Tuning a minibinder against an NTF2 family protein

The target is a nuclear transport factor 2 (NTF2) family protein from Cyclobacteriaceae. Its binding site spans helices, strands and loops, mixing hydrophobic patches with polar and charged side chains.

Target sequence: MVKNFLCYLFVCICQFTLTAEAQVIEEIKTAGQIYAYAQIQGDYEILLDFTYPKLIERAGGRTAMKNILKQIQDTKINKGQKLTALEFGDDIQFTTNATEVHAVVPFITVTKVPGGTITSESTLIAVGTESRDNWYFIETTSINEENISKVLPSWDHSLELPYKKPPVYKEDPL

Starting binder, 75 residues: VDLDDFDLRDAAFSSYDQALFIIGILFIAIDDDDDGDDDEDEEFFAFALRQLRSLAQGGNSDVRNILERLEERYQ

Folding the sequences together gives this model.
Amino acid sequence: MVKNFLCYLFVCICQFTLTAEAQVIEEIKTAGQIYAYAQIQGDYEILLDFTYPKLIERAGGRTAMKNILKQIQDTKINKGQKLTALEFGDDIQFTTNATEVHAVVPFITVTKVPGGTITSESTLIAVGTESRDNWYFIETTSINEENISKVLPSWDHSLELPYKKPPVYKEDPL
Amino acid sequence: VDLDDFDLRDAAFSSYDQALFIIGILFIAIDDDDDGDDDEDEEFFAFALRQLRSLAQGGNSDVRNILERLEERYQ
Repeated sequence: MVKNFLCYLFVCICQFTLTAEAQVIEEIKTAGQIYAYAQIQGDYEILLDFTYPKLIERAGGRTAMKNILKQIQDTKINKGQKLTALEFGDDIQFTTNATEVHAVVPFITVTKVPGGTITSESTLIAVGTESRDNWYFIETTSINEENISKVLPSWDHSLELPYKKPPVYKEDPL
Repeated sequence: VDLDDFDLRDAAFSSYDQALFIIGILFIAIDDDDDGDDDEDEEFFAFALRQLRSLAQGGNSDVRNILERLEERYQ
């Protein structure tokens, strides 16, 4: 009787206990869904809200960034290239460093091109502010262990950036 | 269609990711005078320059300004 009650109480306590880790991962995935939708739709106002502020500054400000994005988009439309899917993987690793959360987030893109599709397995860095009210995503093609501190000075080098895989082209049937 | 790895990377970028890649190179290559002899970064730097030169043909002054900053570093 008492033994069964204690086991039931322990299970109930564990069931209602959320780890800080699970909450951080849920926040990243939630922000990631909005980001992925905005990427597919080309909604640059939403995407700029997810853009690491120092990158906007390097572009010359928000208006300059929008102008660059519009020109790149026009070029991709003329080439018949369209992002059709962006999905996040489940294996998210993160650290809390100083007042920020830094995460390595796997993601997969599918791009329609003339004659076929291109699939890319890649990695984003997610940056959570102190309050975790804001999340930013950083593209990592040019980022490695030697240069990441130039973008994120408080980066915890215990986080590992995965080896970068080349994209894969698949020709359409017929 | 036979594409090399950089042609595939170019096509695989969303418009947003391509912009971030180019501007990210500015963080890595231009604002740190410690170039080192890291040959891996040279391939991505040349790739970013090629993308910017193509985009600059459209006459966008913001693209041209970024291109000029990167070319100063590479030269």

Every structure and outcome here comes from computation, and none from the bench. Each mutant is compared with the baseline, the best design so far.

1. Would A12Y, in the binder's first helix, count as affinity-maturing? Result: No, predicted affinity erodes. Ala12 packs against target Pro167 and makes a backbone hydrogen bond to Thr111. Tyrosine adds target Ile118 but loses that bond, while binder Leu8 and Arg9 lose their packing. The ring may crowd its neighbours.

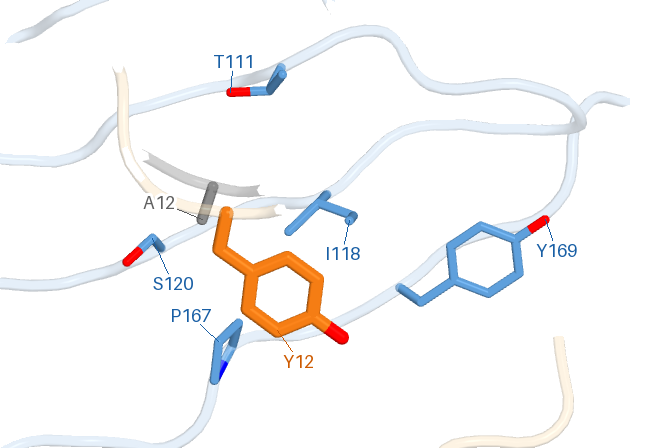
A12Y near target Thr111, Ile118 and Pro167, with the old side chain gray, the new one orange and target residues blue. In every panel, a dashed line is a polar contact in that particular model; the description keeps to bonds found in a majority of the models.

2. Is D62E, in the fourth helix, favourable or unfavourable for binding? Result: Unfavourable, as modelled. Glutamate keeps aspartate's contact with target Ala64 and hydrogen bond to Asn67, but leaves Ile68. Binder Arg69 also loses its bond to the backbone of target Arg58. The longer acid may shift this helix.

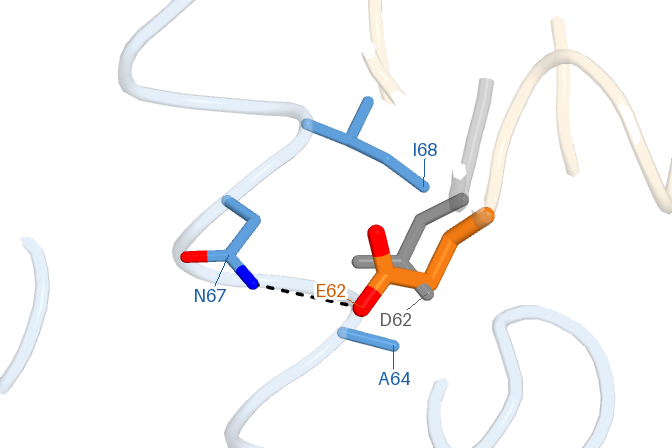
D62E beside target Ala64, Asn67 and Ile68.

3. Would E43A, in the third helix, make a stronger or weaker candidate? Result: Neither; predicted binding is about equivalent. Neither side chain steadily touches the target, which probably explains why removing the charge matters so little.

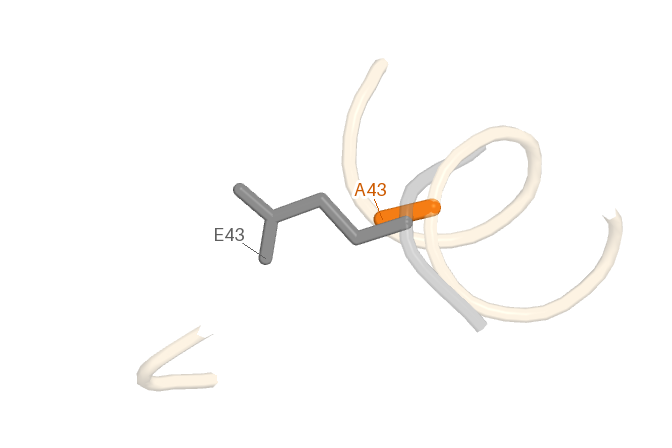
E43A, with no target residue close enough to draw.

4. Is Y16N, in the second helix, likely to make the binder stickier? Result: No, predicted binding is about unchanged. Tyr16 lies against target Tyr35, Gln39, Leu47 and Leu69 and hydrogen-bonds to Thr51. Asparagine keeps the leucine contacts and bonds to Tyr35 instead, which may offset the missing ring.

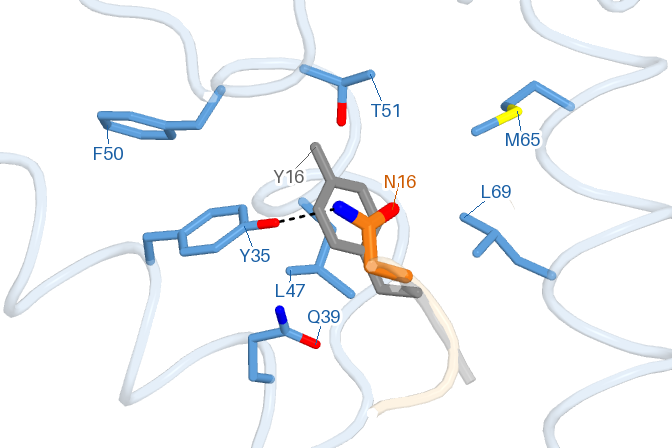
Y16N among target Tyr35, Gln39, Leu47, Thr51 and Leu69.

5. Does I66T, in the fourth helix, hurt or help? Result: It hurts predicted binding. Ile66 rests on target Ile68, whereas threonine finds no steady partner. A smaller, more polar side chain seems poorly suited to this greasy surface.

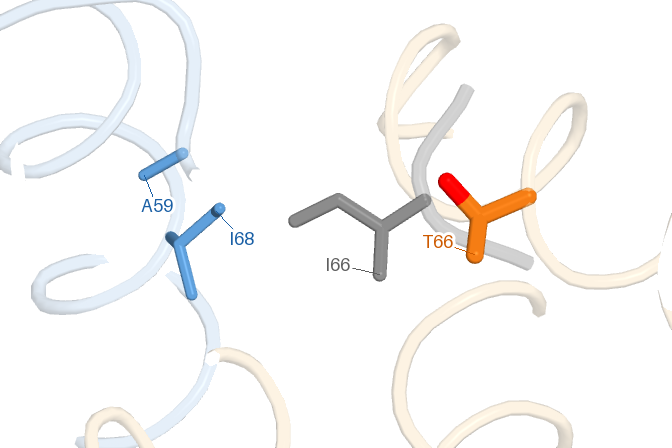
I66T near target Ala59 and Ile68.

6. Does Y16Q reduce affinity? Result: Yes, predicted affinity falls sharply. The mutant cannot be placed reliably on the target, so nothing can be said about what replaces tyrosine's packing and its bond to target Thr51. Since asparagine is tolerated, losing the ring is not a sufficient explanation; glutamine's extra length might misplace its amide.

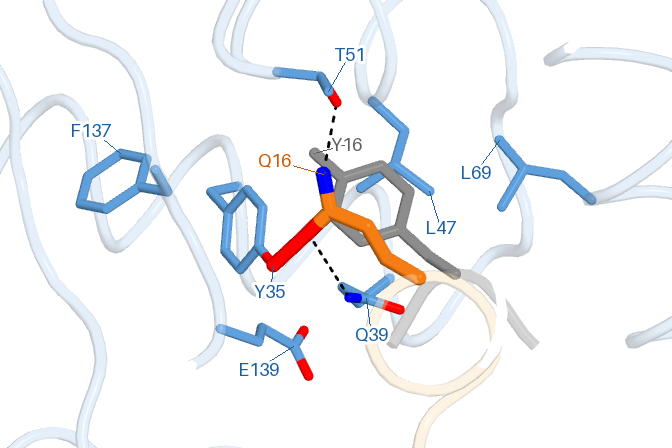
Y16Q near target Tyr35, Gln39, Leu47, Thr51 and Leu69.

7. Would S15G, at the start of the second helix, mature affinity? Result: No, computed affinity stays roughly flat. Serine sits against target Ile72 and Gln73, which glycine only grazes. That packing apparently contributes little.

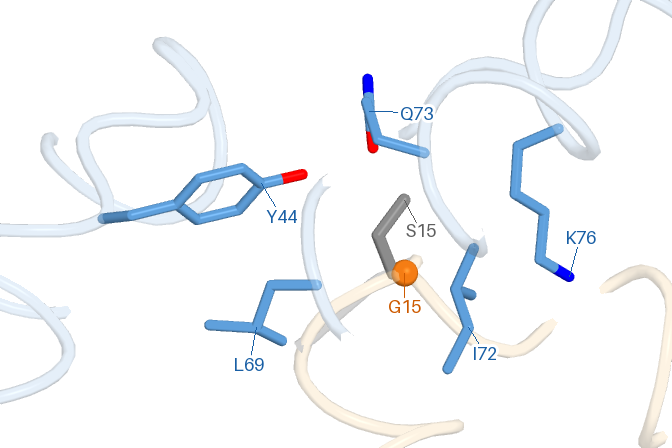
S15G beside target Ile72, Gln73 and Lys76.

8. Is F13L, in the loop between the first two helices, favourable or unfavourable? Result: Unfavourable, by prediction. Leucine preserves the backbone hydrogen bond to target Lys76 but loses phenylalanine's packing against Thr141. It may be a poor match for a space shaped around a flat ring.

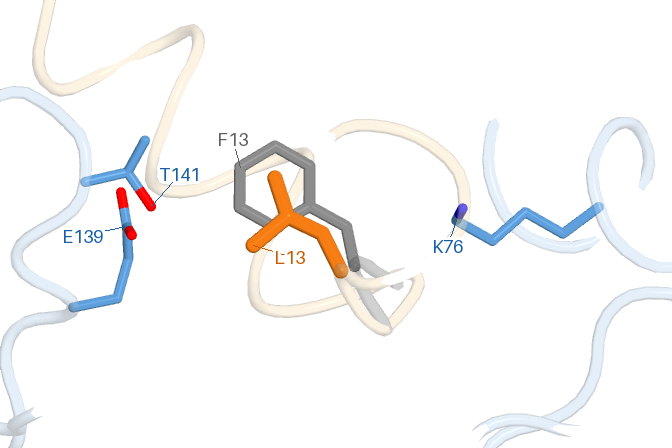
F13L near target Lys76, Glu139 and Thr141.

9. Would Q18R, in the second helix, make a stronger or weaker candidate? Result: Much weaker, the prediction suggests. Gln18 leans on target Ile72 and hydrogen-bonds to Lys76. With arginine, no dependable binding arrangement emerges. A bulky positive side chain beside that lysine is a plausible cause.

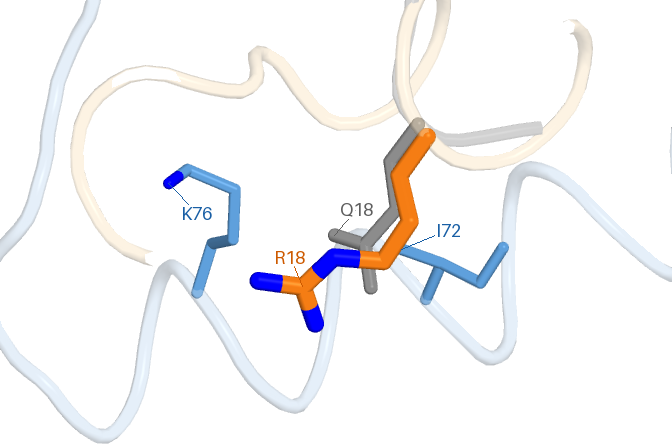
Q18R beside target Ile72 and Lys76.

10. Is I25M, in the second helix, likely to make the binder stickier? Result: No, modelled binding holds about level. Both residues pack against target Ser142, so this spot seems to accept either a branched or a flexible hydrophobic side chain.

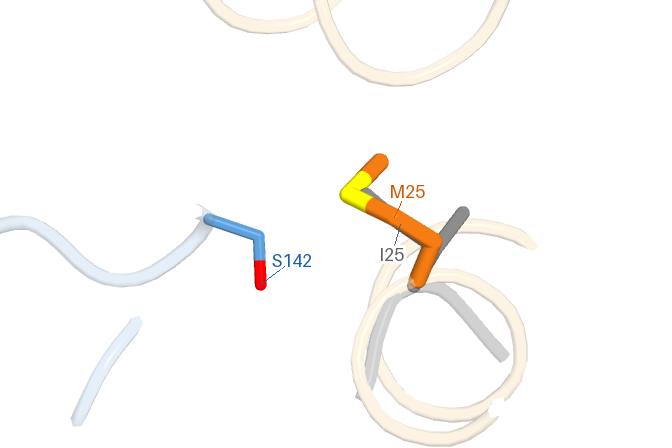
I25M beside target Ser142.

11. Does R9Q, in the first helix, hurt or help? Result: It helps predicted binding, and this mutant becomes the baseline. Arg9 packs against target Pro167, while glutamine only brushes Thr141, Lys164 and Pro167. Elsewhere, binder Asp62 gains packing on target Asn67, but binder Asp32 loses its salt bridge to target Lys150. These contacts do not explain the gain, though removing a positive charge near Lys164 could contribute.

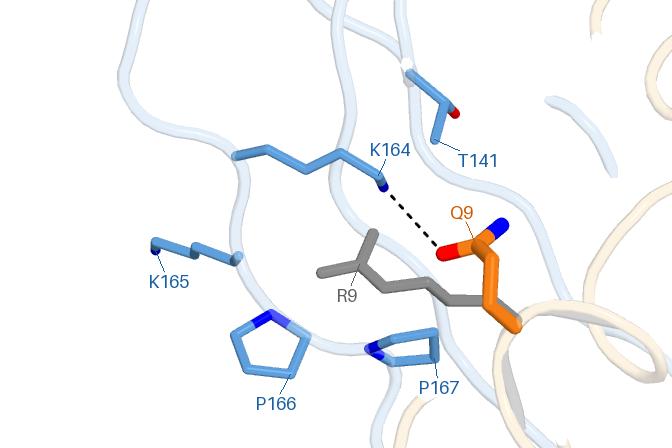
R9Q near target Thr141, Lys164 and Pro167.

12. With R9Q in place, does F13M reduce affinity? Result: Yes, predicted affinity drops steeply. Methionine retains both the backbone bond to target Lys76 and the packing on Thr141, so local contacts leave the drop unexplained. Farther off, binder Leu55, Asp62 and Val63 lose packing along a target helix, hinting that the loop residue influences how the whole binder sits.

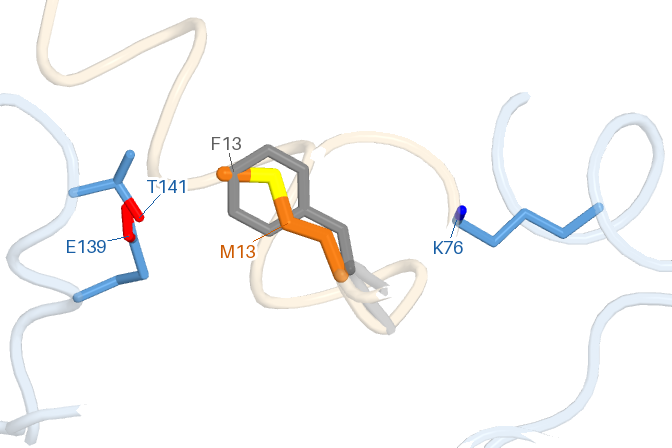
F13M near target Lys76, Glu139 and Thr141.

13. Would F13Y count as affinity-maturing? Result: No, computed affinity erodes badly. Tyrosine keeps the backbone bond to target Lys76 and trades packing on Thr141 for a hydrogen bond to it. Alongside leucine and methionine, this suggests that neither hydrophobicity nor a ring is enough, and that phenylalanine's particular shape and nonpolar tip matter.

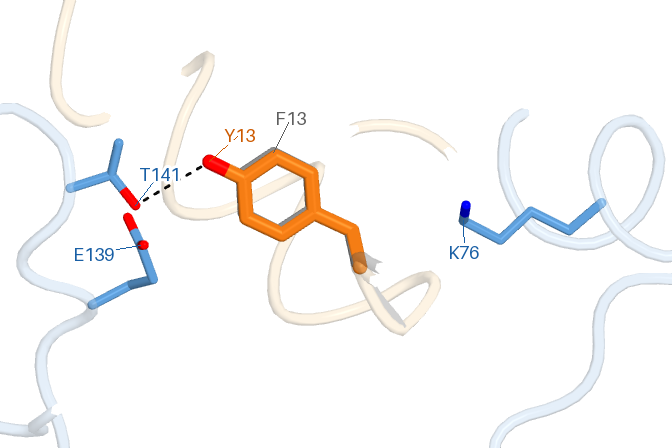
F13Y near target Lys76, Glu139 and Thr141.

14. Is A12Y favourable or unfavourable on the R9Q baseline? Result: Unfavourable again in the prediction. Tyrosine still meets target Pro167, but the backbone bond to Thr111 disappears and binder Leu8 leaves Pro167. New contacts from binder Asp10 and Ala11 to target Gln81 apparently fail to compensate, which again points to crowding.

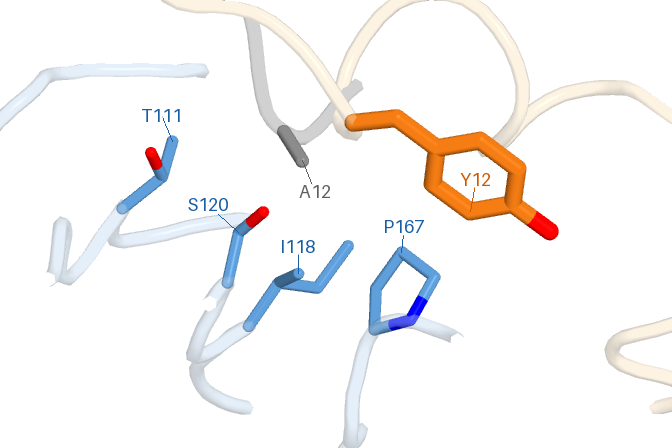
A12Y near target Thr111, Ile118 and Pro167.

15. Would A11S, in the first helix, make a stronger or weaker candidate? Result: Weaker, as modelled. Ala11 sits lightly against a patch that includes target Gln81, Val113 and Ile118. Serine gains a hydrogen bond to Gln81, while binder Ile66 loses contact with target Ala59. The new bond may not repay the cost of putting a hydroxyl near nonpolar side chains.

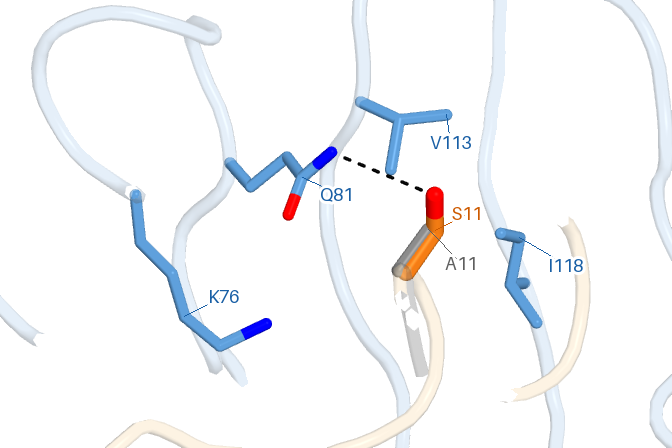
A11S near target Lys76, Gln81, Val113 and Ile118.

16. Is F27V, in the second helix, likely to make the binder stickier? Result: Yes, it is predicted to be far stickier, and the substitution is kept. Phe27 packs against target Lys54, Leu55, Arg58 and Val151, and valine keeps all but Leu55. Binder Asp31 gains a salt bridge to target Lys54, and binder Asp32 regains one to target Lys150. The smaller side chain may let these acids approach the lysines.

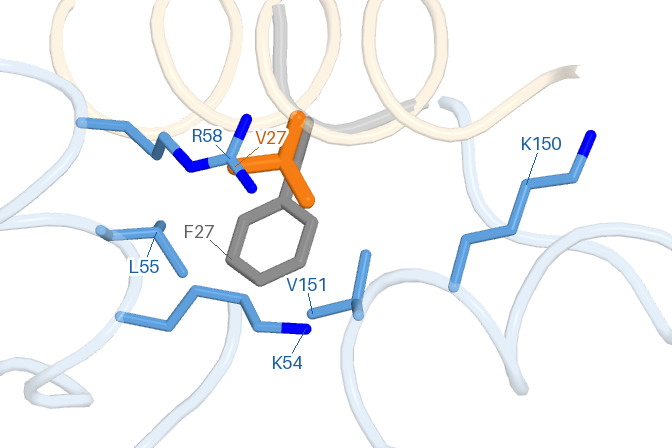
F27V among target Lys54, Leu55, Arg58, Lys150 and Val151.

The best design overall carries R9Q and F27V. It has a confidently modelled interface and is predicted to bind far better than the start.

Final sequence: VDLDDFDLQDAAFSSYDQALFIIGILVIAIDDDDDGDDDEDEEFFAFALRQLRSLAQGGNSDVRNILERLEERYQ

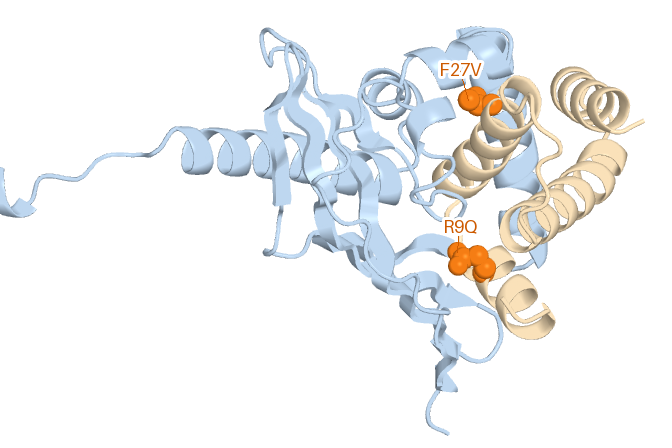
The final complex, with the target pale blue, the binder pale orange and the side chains that differ from the start as orange spheres.

So what does this target want? The modelled interface centres on the binder's second helix and the loop before it, flanked by the other helices. The predictions favour Phe13 against target Thr141, Gln18 by target Ile72 and Lys76, and alanine at binder positions 11 and 12, preserving the backbone bond to target Thr111. Binder position 16 accepts tyrosine or asparagine beside target Leu47 and Leu69.

They also favour neutral glutamine over arginine at binder position 9, and compact valine at 27, with Asp31 and Asp32 pairing with target Lys54, Arg58 and Lys150. In the fourth helix, the short acid Asp62 and hydrophobic Ile66 are preferred. Binder positions 15, 25 and 43 tolerate the substitutions tried.

The changes to avoid, by these predictions, are a hydroxyl at binder position 11, a bulky ring at 12, leucine, methionine or tyrosine at 13, glutamine at 16, arginine at 18, a longer acid at 62 and threonine at 66.